Designing a minibinder against CutA

This site on the divalent-cation tolerance protein CutA, from Streptomycetaceae, mixes acidic side chains and exposed backbone with a few tyrosines, histidines and prolines. Its polar groups are well solvated, so a binder that covers them must make up for the water it displaces.

Target sequence: MADFLIVITTVDAHDAARKLSRSAVEACLAASGQVTGPIETTYRHLGEVSEGSEYQVTFRTTGDRREALEKHLVDNHPYDSPEVIAFTIDAGRAEYLDWLTRATR

Starting minibinder, 79 residues: RLSLEDLRRIFGEEVARAIVEWSREYLKNPSPKPSVFRFQGLEIRLLLRKNPRAFEVKVRDPSGRLYVARVPVEEVLAQ

Folding the sequences together gives this model.
């Protein structure tokens, strides 16, 4: 299990993105959430290449919070089958990572 | 929000049937993205939402007018 993670999800409404960001931080499942958007997306579904517009929420959290954060995001997401993925943070400034740990406790 | 019956009334039976057919395909192949298709000059976007579990159906006509419907999954399955 990686000690520190970036977790992202995407959603088609700015207010939904803000709600996900806020609720995850309020629940101590992430140290921070960043809302980015609108972003252009291109994807394939049911044999078609399509385009759309979404907002991304980027969380910084600890490895031991990943499962609970993922569940929280899925449960509170307006989509039935939302994107929720994680990236490892291979390195970071020690004082920042210490803060990240304290903020997810 | 419009219903499936509203969409049938506005766009006709063939469009309503296509929406149901594509919604059933969506259920078999879940996605975090809308399914987008064109039918009879319309751009139709389907996204499955939850609480309640229903398709948000966005239909854009040739003039650029947007219609938004919500079609419960149980209604799709009952067709």

All structures were computed, as was every verdict on whether a swap strengthened, weakened or preserved binding; nothing was measured.

In the starting model, the binder's second helix and the loop after it lay against target H45 and L46, with the loop also reaching target Y43, E54 and E83. The binder's second strand and the following loop ran along target P78, Y79 and D80. Each round made its swaps in the binder, starting from the best design so far.

1. K33P/R53H was expected to lower affinity sharply relative to the starting design. Binder K33 had rested against target Y43 and formed salt bridges with target E54 and E83, while binder R53 had paired with target D80. The variant could not be placed reliably, so its contacts are unknown. Removing positive charge from an acidic interface is a plausible cause, though proline may also have distorted the loop.

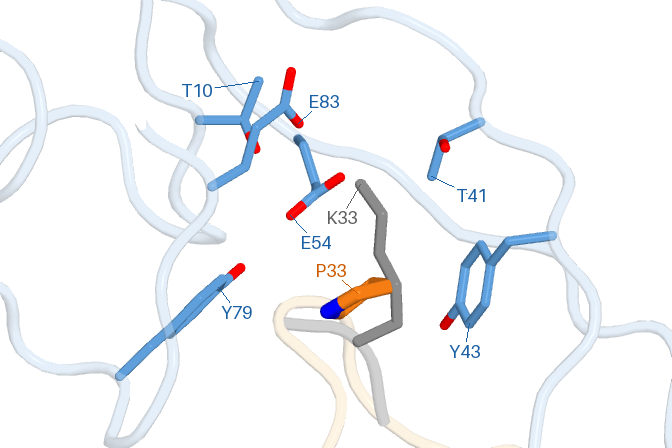
Binder swap K33P, with the old side chain in gray, the new one in orange and target residues including Y43, E54 and E83 in blue. The close-ups each come from a single predicted structure, whose polar contacts are dashed; the discussion ignores those that don't recur across predictions.

2. For K33L/K50N, predicted affinity was severely compromised. Binder L33 still lay against target Y43 but had no charge to offer target E54 and E83. Binder N50 kept the backbone hydrogen bond to target P78 and the contact with D80, yet lost lysine's hydrogen bond to the target V74 backbone and its contact with Y79. Either lysine, or both, may have mattered.

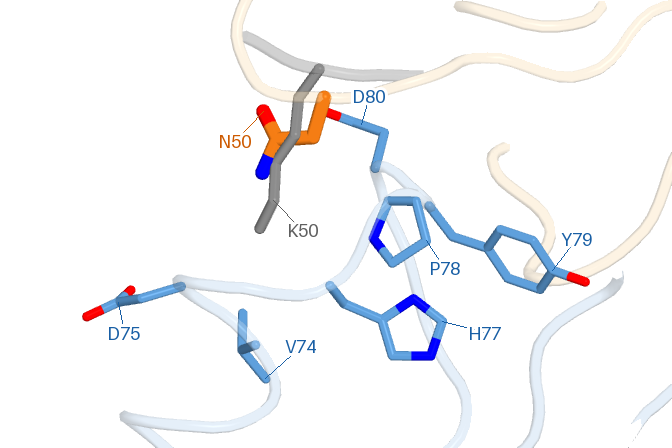
Binder swap K50N beside target V74, P78, Y79 and D80.

3. R45F/L47Q was predicted to make the binder less potent at binding CutA. Binder R45 had donated a hydrogen bond to the backbone of target E51; phenylalanine's side chain cannot, and it found no lasting partner. Binder Q47 still met target Y79, though with a more polar group than leucine. The salt bridge from binder K33 to target E83 also disappeared.

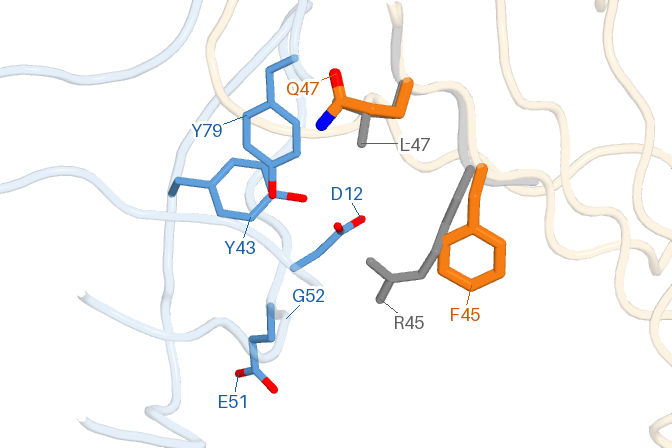
Binder swaps R45F/L47Q with target E51, G52 and Y79.

4. For the binder carrying P32L/K50F, modelled association was strongly disfavored. Binder P32 had nestled against target P82 and E83, and binder K50 had engaged target V74 and P78 through D80. No trustworthy arrangement of the complex emerged. Leucine may have loosened a loop that proline stiffened, or phenylalanine may have fitted poorly where lysine had donated a hydrogen bond.

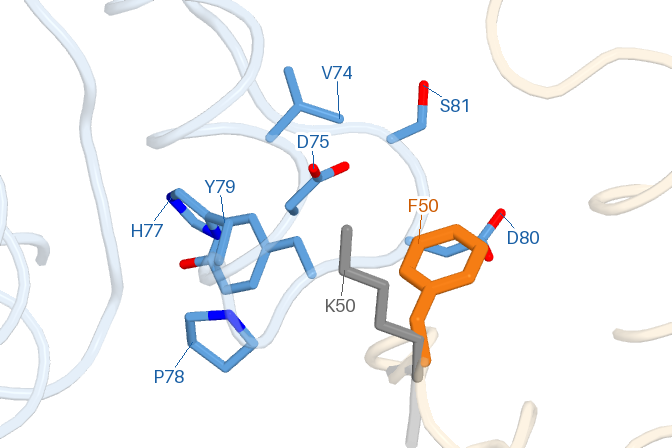
Binder swap K50F, laid onto the earlier design's pose, near target V74, P78, Y79 and D80.

5. W22R was expected to raise affinity, and this variant became the best design so far. Tryptophan had leaned on target L46, which arginine only grazed. Binder K33 gained a backbone hydrogen bond to target H45 while losing its salt bridge to E83, and binder P34 settled against target Y43. Arginine may suit the acidic surroundings, including target E48, although it formed no salt bridge here.

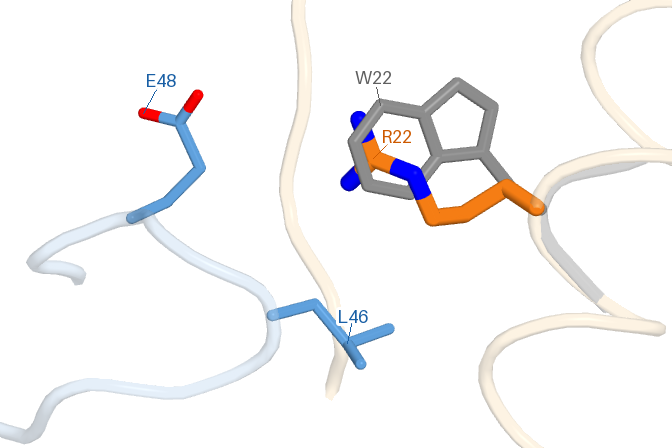
Binder swap W22R near target L46 and E48.

6. With P34M/S35V, computed affinity fell steeply. Binder M34 retained the backbone hydrogen bond to target Y43 but lost proline's snug fit against that residue. Binder V35 pressed on target L46, which serine had only brushed. Binder R22 gained a salt bridge with target E48, while binder K33 lost its bond to target H45. These modest changes hardly explain so large a drop.

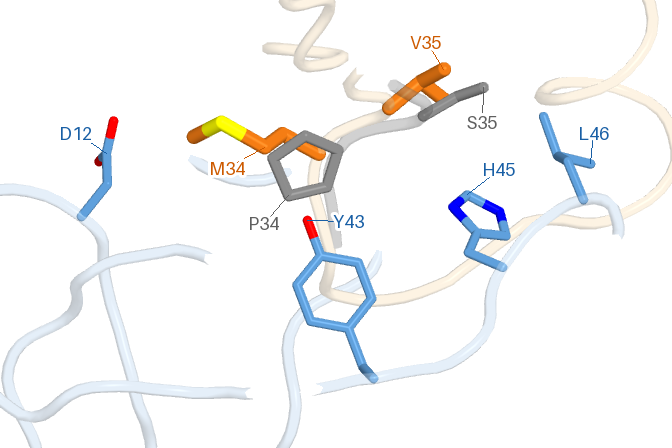
Binder swaps P34M/S35V with target Y43, H45 and L46.

7. R22S was predicted to leave the binder weaker than the best design so far. Arginine's glancing contact with target L46 vanished, and serine made no consistent contact of its own. Since so little direct contact was lost, arginine's value may lie in longer-range attraction to the acidic target.

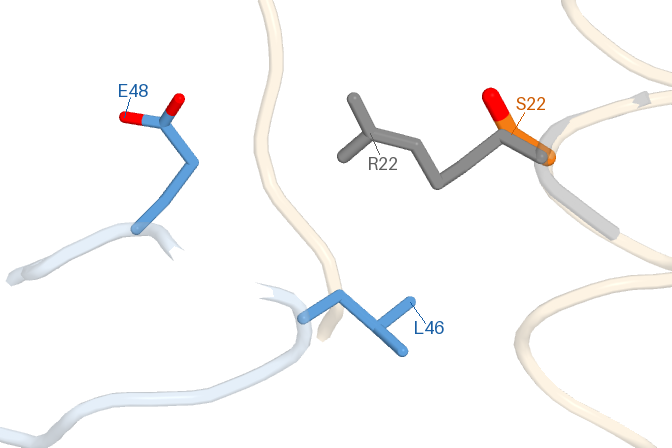
Binder swap R22S near target L46 and E48.

8. For the binder carrying S31A, modelled association was on par with the best design so far, and the swap was not kept. Alanine sat against target H45 as serine had, suggesting that the hydroxyl was dispensable. Binder K33 traded its backbone bond to target H45 for closer contact with E54 and a salt bridge with E83, and binder P34 eased away from target Y43.

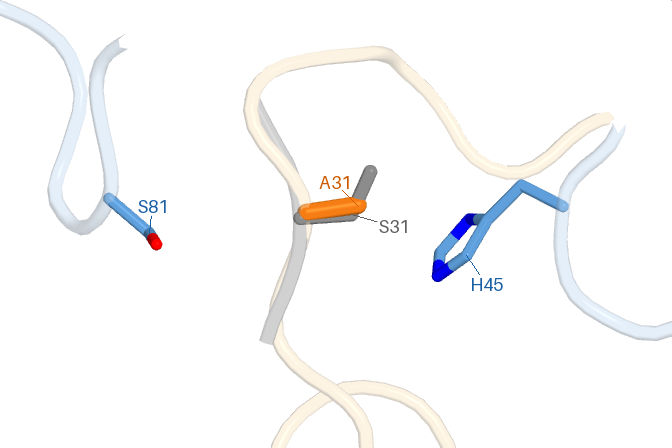
Binder swap S31A with target H45 and S81.

9. P34W was expected to leave affinity intact and was not adopted. Binder W34 kept the backbone hydrogen bond to target Y43 and added a hydrogen bond to target D12, whose negative charge no longer sat close to binder E56. Those gains may have balanced the loss of close contact between binder P34 and target Y43 and between binder R53 and target D80, along with the bond from binder K33 to target H45. Proline itself was apparently not essential here.

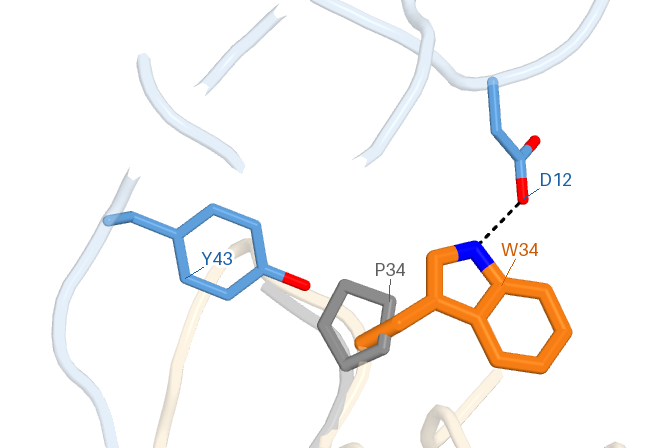
Binder swap P34W beside target D12 and Y43.

10. For Y26V/S31A, predicted affinity improved, and both swaps joined W22R in the best design so far. Binder Y26 had lain against target H45 and L46, which valine scarcely reached, while binder A31 stayed on H45. Binder K33 and P34 shifted as in round 8, and binder N29 lost its backbone bond to target H45. Because S31A alone had been neutral, the gain points to Y26V, alone or in concert with alanine. Removing the bulky ring may have let the neighboring loop sit more comfortably.

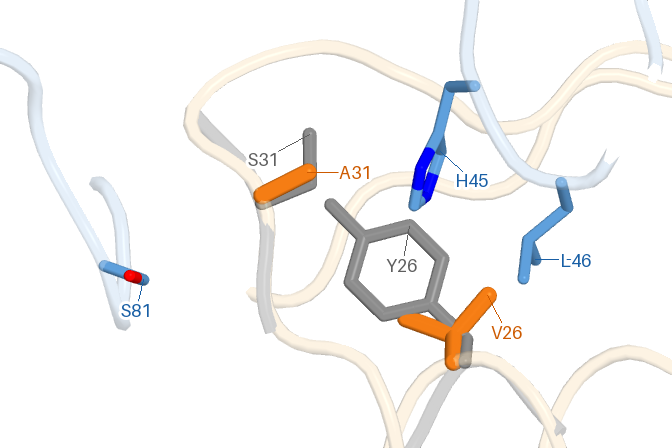
Binder swaps Y26V/S31A with target H45, L46 and S81.

11. R22N/K50N was predicted to render the binder less potent at binding than the new best design. Binder N22 gave up arginine's light contacts with target L46 and E48. Binder N50 again held target P78 through its backbone but lost the bond to V74 and the contact with Y79. Both swaps shortened a side chain and removed a positive charge, so their effects cannot be separated.

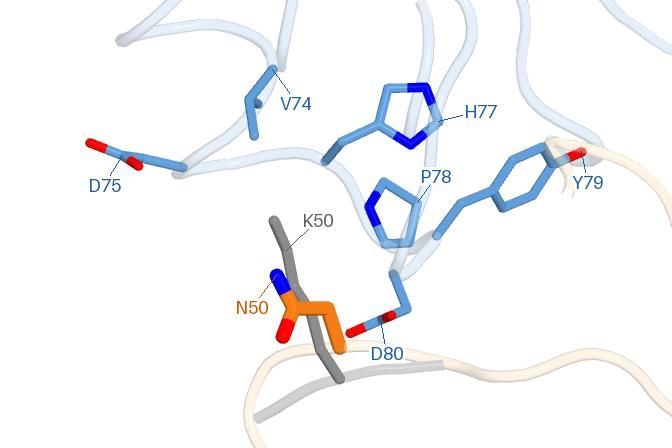
Binder swap K50N among target V74, P78, Y79 and D80.

12. With R49G/K50R, computed association was heavily disfavored. Binder G49 lost the salt bridge to target D12 and merely skimmed target P78 through D80. Binder R50 preserved lysine's interactions and added contact with target V74 and D75. The visible loss was at position 49, where glycine could also loosen the strand, but a cost from the larger R50 cannot be excluded.

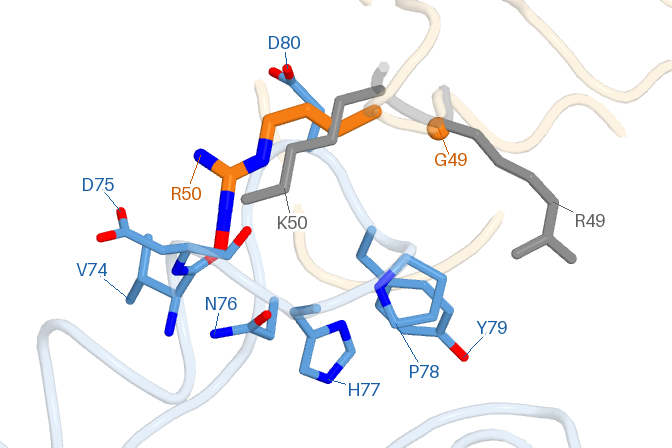
Binder swaps R49G/K50R along target V74 through D80.

13. V36I/L48F was expected to lower affinity greatly. Binder I36 still touched target S50, and binder F48 kept both the backbone hydrogen bond and the close contact with target D80. The visible casualty lay elsewhere, in the bond from binder R45 to the target E51 backbone. Extra bulk at either position may have nudged the binder's strands out of their preferred placement.

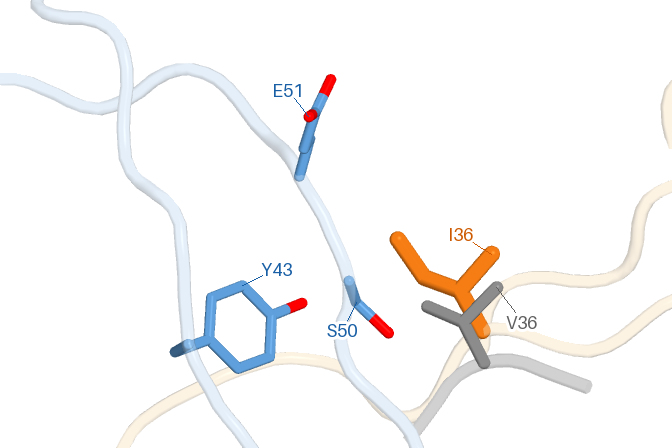
Binder swap V36I near target Y43, S50 and E51.

14. For V26K, predicted affinity was essentially unaltered, so valine stayed. Binder K26 formed a hydrogen bond to target H45, which valine had hardly touched, and binder R53 drew against target D80. A new surface hydrogen bond often only replaces one to water, which may be why it brought no clear benefit.

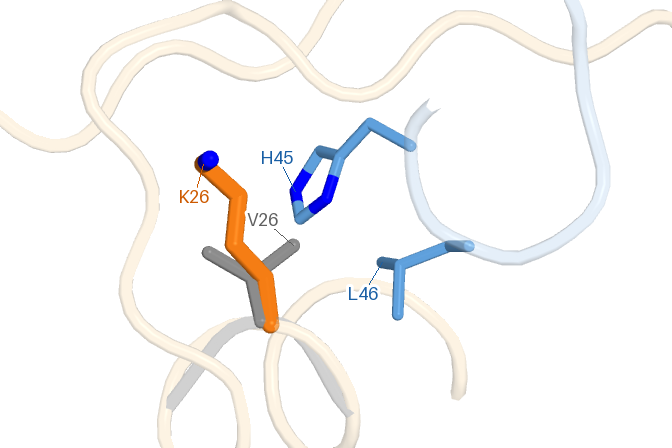
Binder swap V26K beside target H45 and L46.

15. R49Q was predicted to weaken binding. Glutamine lost the salt bridge to target D12 and made only fleeting contact with target P78 and D80. This swap isolated binder position 49, and the shortfall of a polar but neutral replacement suggests that arginine's charge and reach were what counted.

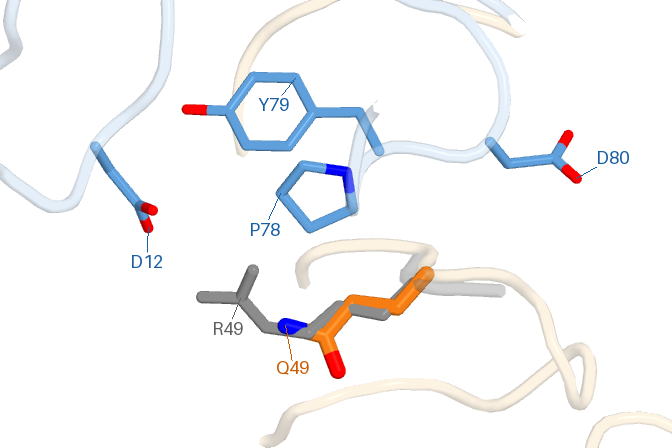
Binder swap R49Q with target D12, P78, Y79 and D80.

16. For the binder carrying R45K/K50R, modelled association was disfavored, although both swaps conserved charge. Binder K45 failed to keep the hydrogen bond to the target E51 backbone, whereas binder R50 reproduced lysine's contacts with target V74 and P78 through D80. Lysine's shorter reach at position 45 is a reasonable suspect, but neither swap was tested alone.

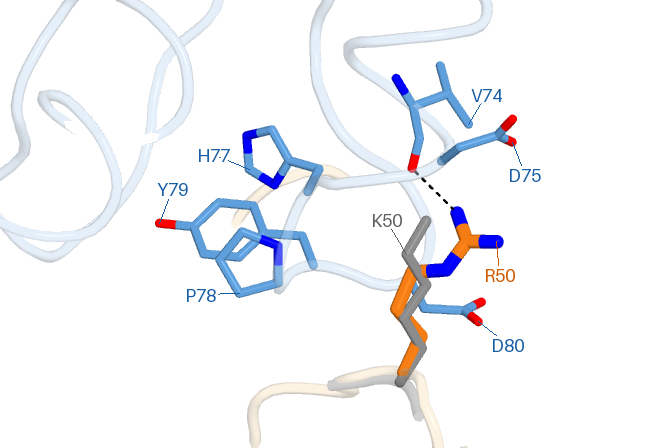
Binder swap K50R beside target V74, P78, Y79 and D80.

17. A31Q was expected to lower affinity. Glutamine still lay against target H45, and contacts appeared between binder R22 and target L46, binder K33 and target T10, and binder S35 and target H45. Binder N29, however, came away from target L46. Since serine and alanine had performed alike, this position may need a small residue to leave the loop undisturbed.

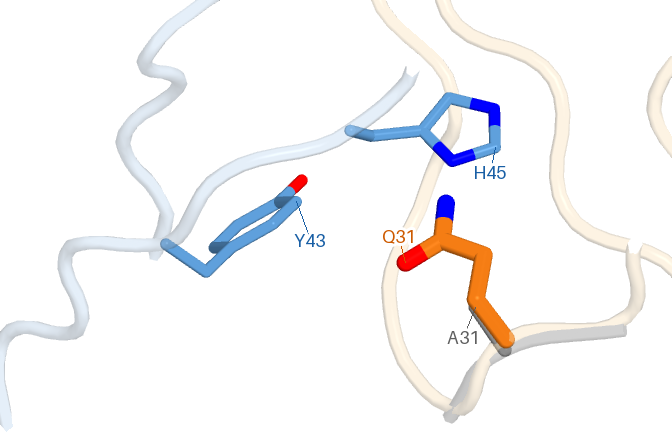
Binder swap A31Q near target Y43 and H45.

18. With L48K, computed affinity was compromised. Binder K48 kept leucine's backbone bond and close contact with target D80 and even added a salt bridge to it, but binder K50 lost contact with target Y79. The new ion pair may not have repaid that loss and the cost of desolvating lysine, especially as binder R53 already paired with target D80.

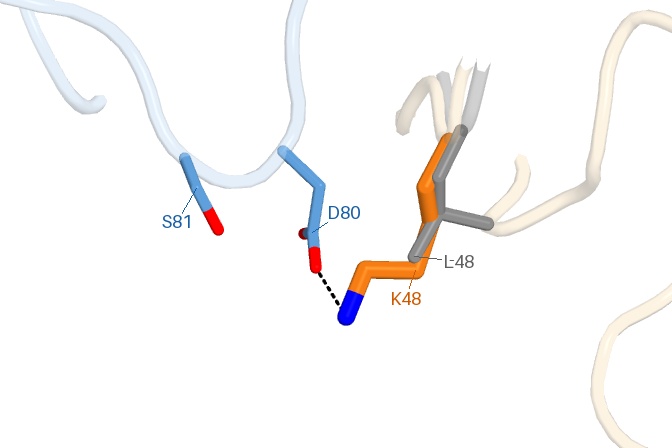
Binder swap L48K beside target D80 and S81.

The best design overall came from round 10 and carried W22R/Y26V/S31A. It was predicted to bind far better than the starting design, with a confidently modelled interface.

Final sequence: RLSLEDLRRIFGEEVARAIVERSREVLKNPAPKPSVFRFQGLEIRLLLRKNPRAFEVKVRDPSGRLYVARVPVEEVLAQ

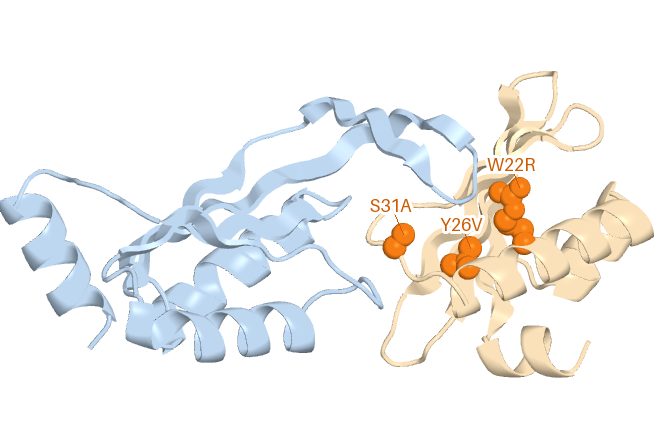
The whole final complex, with the target in pale blue, the binder in pale orange and the side chains that differ from the start as orange spheres.

For this target, the predictions favor long, positively charged binder side chains in specific places: R49 for target D12, K33 for target E54 and E83, R53 for target D80, and R45 and K50 for the target backbone at E51 and V74, respectively. The evidence is cleanest for R49, since the others were only changed in pairs. Backbone hydrogen bonds from binder positions 34, 48 and 50 to target Y43, D80 and P78 support these contacts, as do the nonpolar binder residues P32, V36, L47 and L48.

Near target H45 and L46, the predictions favor arginine at binder position 22, valine or lysine over tyrosine at 26, and a small residue at 31, while 34 accepts proline or tryptophan. They argue against stripping the basic side chains, enlarging binder positions 36 and 48 together, combining methionine at 34 with valine at 35, or placing lysine at 48 simply because an acid lies nearby.